Substitutions in a minibinder against 5-formyltetrahydrofolate cyclo-ligase

The target was 5-formyltetrahydrofolate cyclo-ligase from Alphaproteobacteria.

Target sequence: MSDVSTLKQAQRKTALQIRKELVEDSAGLKAAEIFLNNIDVKVDAKVSLYWPIGSELDTRPLISALHKRKISCFLPVVVDTGEPLIFREWTSDVPLVKGKHDVEVPPDSAAEGIPDIIITPLLAFDEAGFRMGYGGGFYDRTLERIRALKPCVAVGFAYAGQEIEKVVTNSYDEKMNWIVTEKEIRKIQ

Starting binder sequence: GLAELEAQIKVVFNQKTAVLEDYFMDKGVASEERLDEMLAAAKKLRGEKWALEAEYNAEWRRLNQ

Here is the predicted structure of the unmutated complex.
């Protein structure tokens, strides 16, 4: 194992521990309000939001608010290791089912779509708009695939305290367009 | 009652997603055996959550008949 790979994993572990210490029940609602006040979501937009796990910033207040606005919301679905995510539409009257890695997803009868806006989870972010993920590369592959087909706005959802000086990147890393936290929104140039 | 069941469901869900968080962190580095153990734990917690949800639905129906 290369020294770079070991260093990246150590950085991810540190970032995860910091995120766990930042968890705050009201942060998801605050981030949702900031998002909605600053990003124009057209009525026909398709918005993907992750279903939060562990210490991830809670997207469910934003999902609820988008549903009240009649905006189509999609949840990401893992197809296989190394493959881009697919997206299934979800409404709160539909129970989630077991997906890969025991992650809960909309049933396979749900409509699939290609999102215009993707809310992404992250362990850390920097001022340049790069995010540190868990290391599986799902969102980078997904953004690359979608952006080859149409414009797609990537919005990192994070606690403000997840900012670090510099995210280690490679040529395959996809840049966020926005970072939204419980305290502010930042447009990435 | 319903409030107690709802609180229990939230606790079990949080426990399950904490396991999944660690699973995704370890996926590129941990042994297949360790990853299988983590997924088995998540599956067990999902079963507990679904059982509580069934109990909640049964109690809701009882109170609303």
């Amino acid at each position: 194992m290369s020294d770079v790979s070991t260093l990246k994993q150590a950085q991810r572990k540190t970032a995860l521990q910091i995120r766990k210490e930042l968890v705050e029940d009201s942060a998801g609602l605050k981030a949702a309000e900031i998002f909605l006040n600053n990003i124009d979501v057209k009525v026909d937009a398709k918005v993907s939001l992750y279903w939060p796990i562990g210490s991830e910033l809670d997207t469910r207040p934003l999902i609820s608010a988008l549903h009240k606005r009649k905006i189509s919301c999609f949840l990401p679905v893992v197809v296989d290791t190394g493959e881009p995510l697919i997206f299934r539409e979800w409404t709160s009257d539909v129970p989630l089912v077991k997906g890969k890695h025991d992650v809960e997803v909309p049933p396979d009868s749900a409509a699939e779509g290609i999102p215009d806006i993707i809310i992404t989870p992250l362990l850390a972010f920097d001022e340049a708009g790069f995010r540190m993920g868990y290391g599986g590369g799902f969102y980078d592959r997904t953004l690359e695939r979608i952006r080859a087909l149409k414009p797609c706005v990537a919005v990192g959802f994070a606690y403000a305290g997840q900012e670090i000086e510099k995210v280690v990147t490679n040529s395959y890393d996809e840049k966020m367009n926005w970072i939204v936290t419980e305290k502010e929104i930042r447009k990435i140039q | 009652g319903l409030a107690e069941l709802e609180a229990q469901i939230k606790v079990v869900f949080n426990q399950k997603t904490a396991v999944l968080e660690d699973y995704f962190m370890d996926k590129g580095v941990a042994s297949e055996e360790r990853l299988d153990e983590m997924l088995a734990a998540a599956k067990k917690l999902r079963g507990e959550k679904w059982a509580l949800e069934a109990e909640y639905n049964a109690e809701w129906r009882r109170l609303n008949q």

All structures and binding outcomes described here were computed, and none was measured.

The first design carried T17I+E21T in binder helix 1. T17 had rested against target I53 and hydrogen-bonded to the G54 backbone, while E21 had formed a salt bridge with target R19 and hydrogen bonds with S55. The pair was predicted to make the binder far inferior to the starting template. No reliable binding pose emerged, possibly because the short, neutral threonine could not replace the polar network of the glutamate, although T17I may also have contributed.

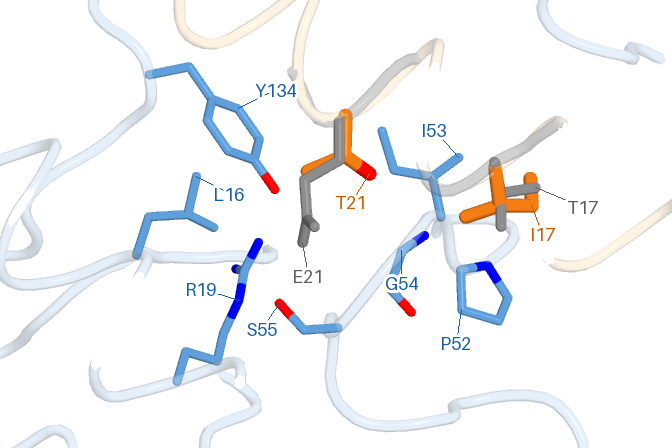
T17I+E21T overlaid on the earlier design's pose near target R19, I53, G54 and S55, with old side chains in gray, new ones in orange and target residues in blue. Dashes in these pictures mark polar contacts in a single prediction; the text counts only contacts that most of the models share.

K27M+G28F altered the end of helix 1 and the following loop, where K27 had only grazed target T81 and H101 and G28 had made no lasting contact. Following these substitutions, the binder was predicted to bind much more strongly, and it became the template. M27 lay against target H101, and F28 against T81, G135 and G136. Both probably buried previously unused surface, with the glycines letting a flat ring approach the target backbone, but their contributions were not separated.

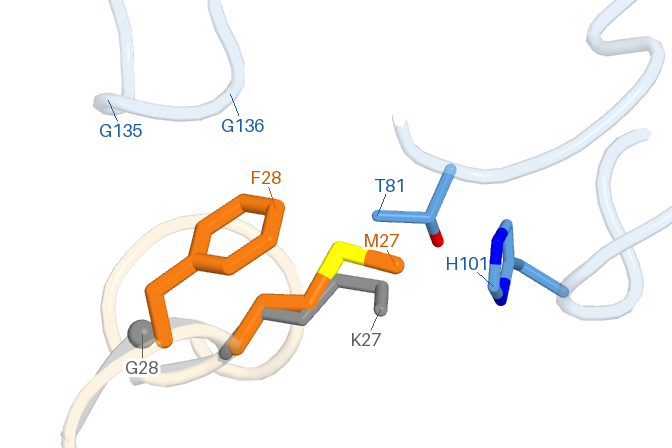
K27M+G28F with target T81, H101, G135 and G136.

F24L+L39H replaced F24, which sat among target I53, H101, V103 and Y134, and L39, which reached H101 from binder helix 2. The computed call was much worse than the template. L24 retained only Y134, H39 had no stable contact, and the backbone-to-backbone hydrogen bond from binder T17 to target G54 disappeared. Poorer nonpolar filling around H101 may have loosened the wider interface.

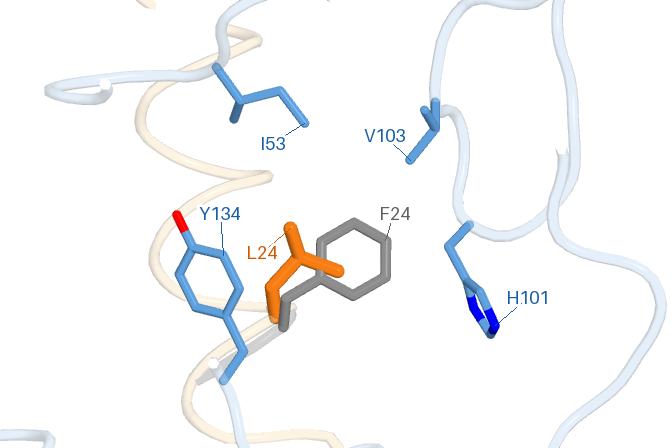
F24L with target I53, H101, V103 and Y134.

Q15E+V19I changed two helix 1 residues that had no persistent contact with the target. Introducing them was predicted to leave binding about the same, and the template was kept. Neither new side chain engaged the target, which probably explained why added charge and bulk mattered little here.

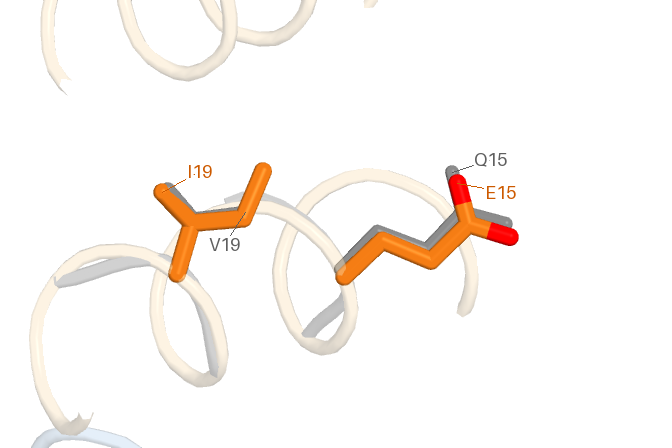
Q15E+V19I, with no target residue close enough to be drawn.

In M27Y+K49Y, tyrosines replaced the methionine against target H101 and the helix 2 lysine paired with target E104. In terms of predicted binding, the design was inferior to the template. Y27 still met H101, but Y49 only brushed E104, and binder K16 lost its hold on target D102 as other contacts shifted. A neutral tyrosine could not preserve the E104 salt bridge, which was one plausible cost.

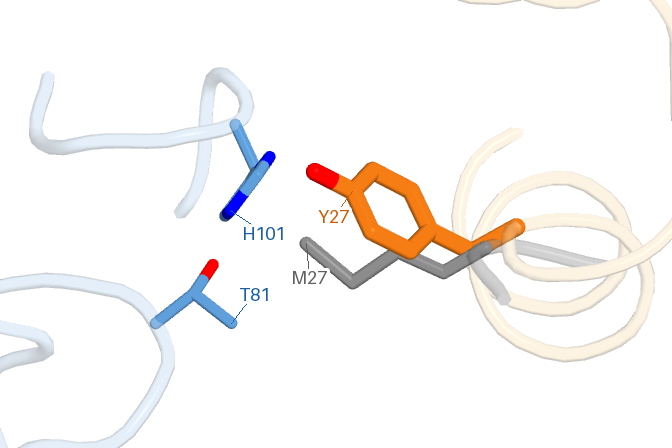
M27Y with target T81 and H101.

F24W+M25A involved F24 and its neighbor M25, which lay among target R12, K13, L16, L123 and Y134 and made a backbone hydrogen bond to Q9. With these substitutions, modelled binding was far weaker than the template's, and the binder could not be placed with confidence. Tryptophan may have crowded one site while alanine left the next largely empty.

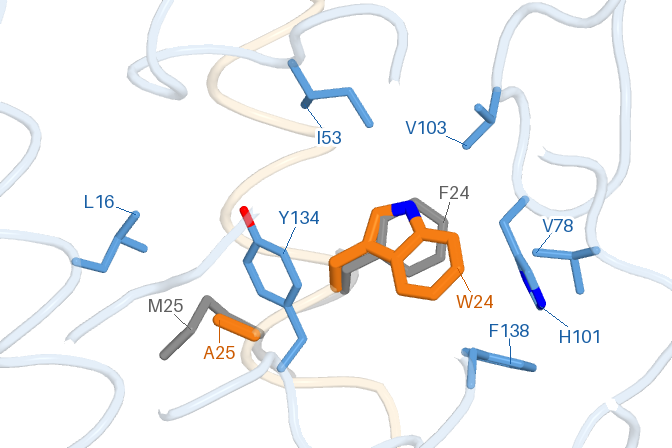
F24W+M25A with target L16, I53, H101, V103 and Y134.

D22Y+F24D exchanged the aspartate paired with target K20 and the phenylalanine beside target I53, H101, V103 and Y134. The predicted verdict was much worse than the template, with no dependable pose. The design presumably suffered from losing a salt bridge, from putting a carboxylate in largely nonpolar surroundings, or from both.

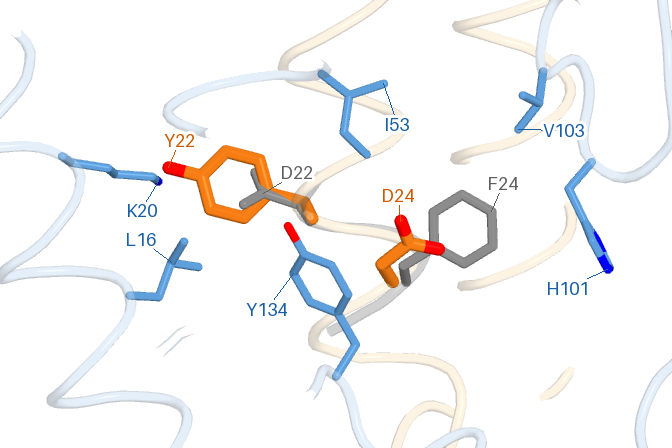
D22Y+F24D overlaid on the earlier design's pose near target K20, I53, H101, V103 and Y134.

F28W+L39W placed tryptophans where F28 had covered target T81, G135 and G136 and L39 had touched H101. Introducing them was expected to lower binding sharply relative to the template. The modelled arrangement was uncertain, and one or both indole rings may have been too large for the available space.

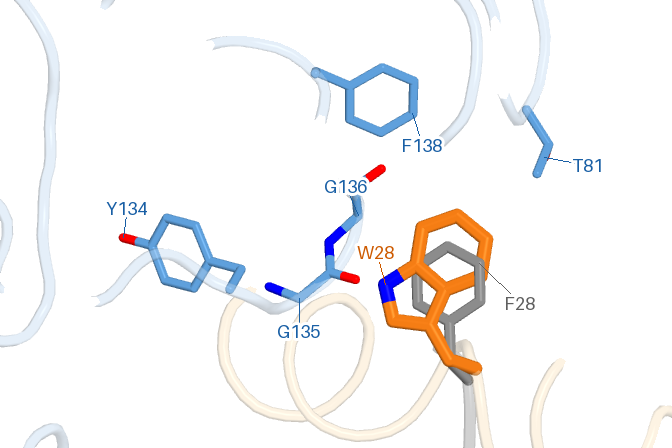
F28W with target T81, Y134, G135, G136 and F138.

K16S shortened a helix 1 lysine that had formed salt bridges with target D102 and E104 and a hydrogen bond to the D102 backbone. For predicted binding, this made the binder superior to the template, which it replaced. S16 had no steady contact, so direct interactions did not explain the gain. Elsewhere, binder F13 reached target R60, binder L20 traded target V103 for I53, and binder R46 settled against E104. The lysine's salt bridges may have been worth less than this adjustment in fit.

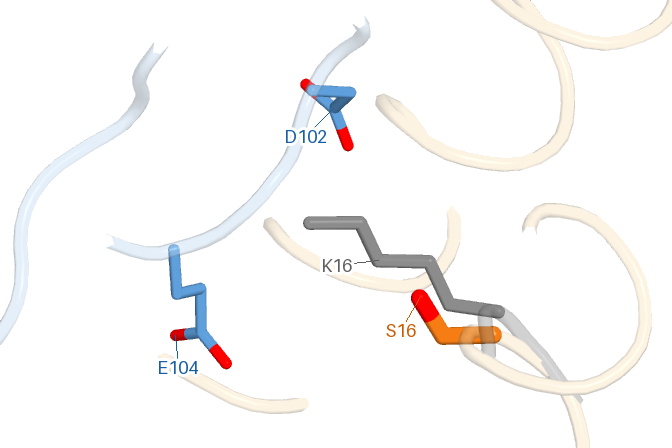
K16S with target D102 and E104.

F28Y+A42R modified the ring over target T81, G135 and G136 and a helix 2 alanine at the edge of contact with D102. Afterwards, the binder was predicted to bind far more weakly than the template. Y28 kept the same partners, and R42 gained a salt bridge and a hydrogen bond with D102. However, binder F13, L20 and K49 lost target R60, D102 and E104, respectively. The long arginine may have displaced its neighbors, or the tyrosine hydroxyl may have been poorly accommodated.

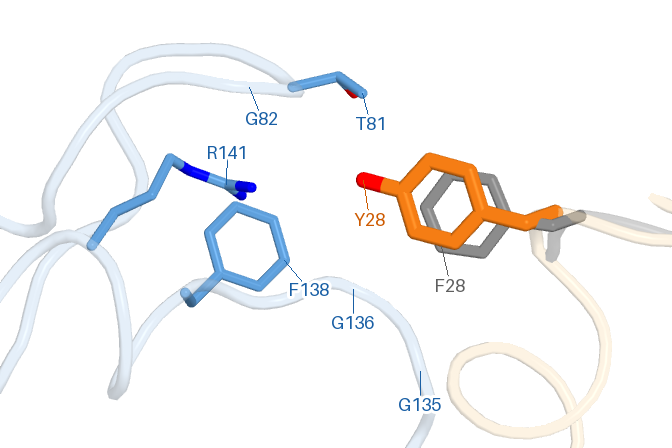
F28Y with target T81, G82, G135, G136, F138 and R141.

M27E replaced only the methionine lying against target H101. The computed call was far worse than the template, and no credible pose was found. Glutamate is similar to methionine in length, so the likely cause was its negative charge, which is costly to shield from water at a close contact.

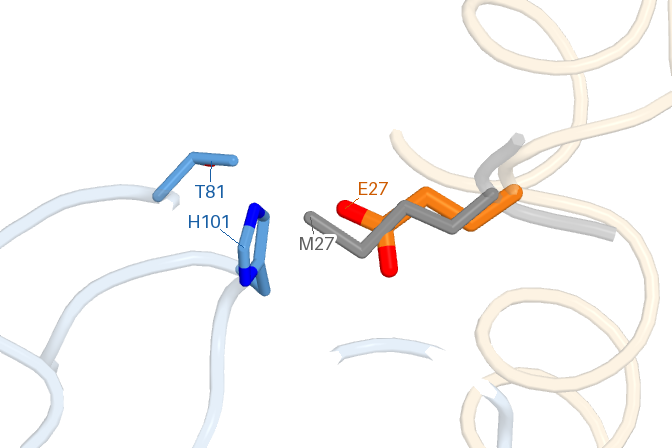
M27E with target T81 and H101.

F24M+M25F swapped the adjacent residues facing the target I53 and L16 patches, both of which had touched Y134. The swap was predicted to reduce binding greatly relative to the template. M24 kept target I53 and H101 but lost V103, F25 lacked the backbone hydrogen bond to Q9, and neither reached Y134. Binder K43 also lay near the like-charged target K98. The two sites apparently required particular shapes as well as hydrophobicity.

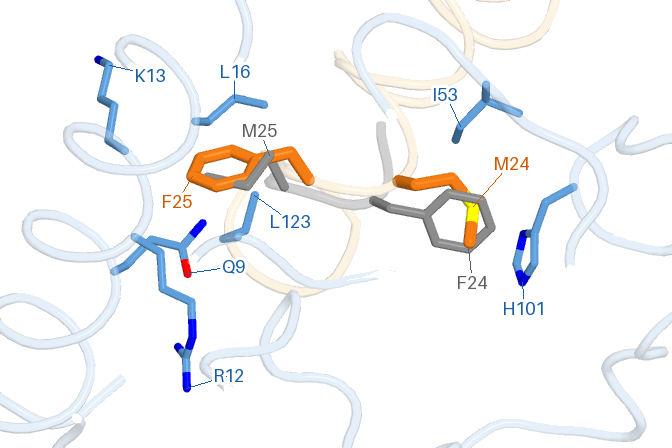
F24M+M25F with target Q9, R12, K13, L16, I53, H101 and L123.

S16Y+K43S changed the serine that had no steady contact and a helix 2 lysine with a backbone hydrogen bond to target D102. In predicted binding, the design was superior to the template and took its place. Y16 hydrogen-bonded to the D102 backbone and leaned on E104, while S43 hardly met D102. Tyrosine may have restored useful contact without the original lysine's charge, and K43S may have eased repulsion from target K98, although binder R46 now lay near that residue. Neither substitution was tested alone.

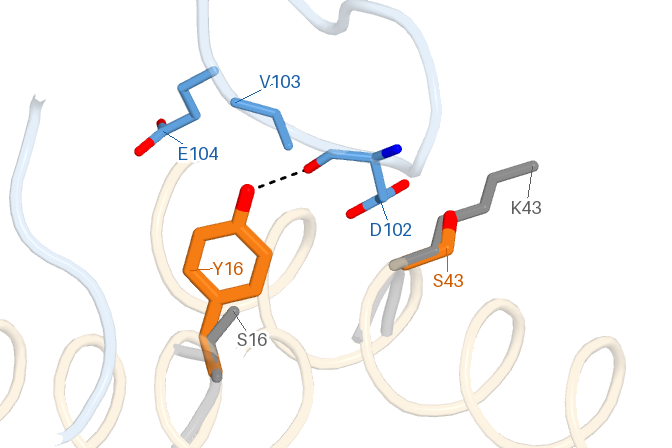
S16Y+K43S with target D102, V103 and E104.

E21D+F24L shortened both the glutamate bound to target R19 and S55 and the side chain among target I53, H101, V103 and Y134. Following these changes, predicted binding was much weaker than the template's, and the binder's position was unresolved. Charge and hydrophobicity were conserved, suggesting that reach or shape mattered at one or both sites.

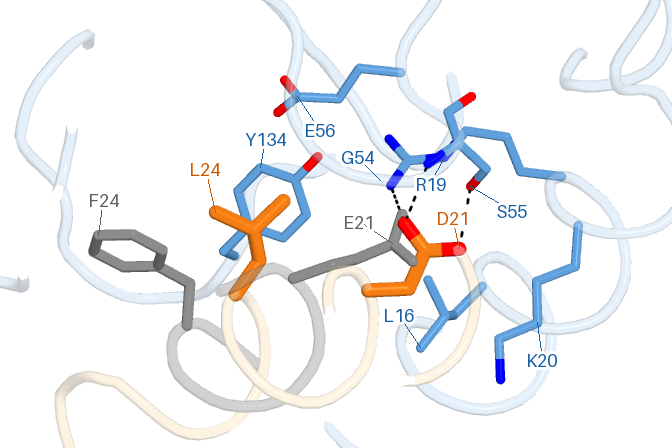
E21D+F24L with target L16, R19, G54, S55 and Y134.

E21D+F28V altered the same glutamate together with the ring over target T81, G135 and G136. The modelled call was far worse than the template. D21 kept the R19 salt bridge and gained a hydrogen bond to Y134, but lost S55 and L16. V28 only skimmed Q9 and G135, and binder V29 left Q9. Aspartate was probably too short to span the glutamate's partners, and valine too small to cover the ring's surface.

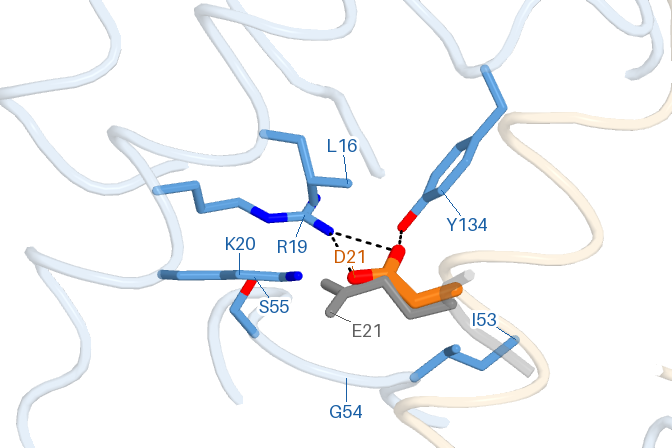
E21D with target L16, R19, G54, S55 and Y134.

The best design overall came from the S16Y+K43S step and differed from the start by K16Y+K27M+G28F+K43S. It had a confidently modelled interface and was predicted to bind far better than the starting binder.

Final binder sequence: GLAELEAQIKVVFNQYTAVLEDYFMDMFVASEERLDEMLAAASKLRGEKWALEAEYNAEWRRLNQ

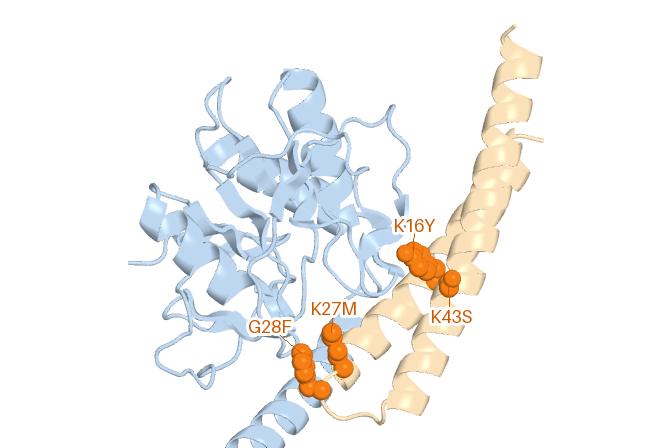
The final complex, with the target in pale blue, the binder in pale orange and side chains that differ from the start as orange spheres.

The predictions favored a closely fitted nonpolar core on the binder: F24 among target I53, H101, V103 and Y134, M25 against L16, L123 and Y134, M27 and L39 at H101, and F28 over T81, G135 and G136. Around it, they favored binder T17 at target G54, a full-length E21 reaching R19 and S55, and D22 and K49 paired with target K20 and E104. Near target D102, neutral serine or tyrosine was preferred to lysine at binder position 16, the tyrosine together with S43. Binder positions 15 and 19 tolerated the changes tried.

The predictions argued against an acid at binder position 27, against resizing or exchanging the core side chains, against shortening E21, and against assuming that another salt bridge to target D102 would help. Only K16S and M27E were examined singly, so the other preferences were inferred from paired substitutions.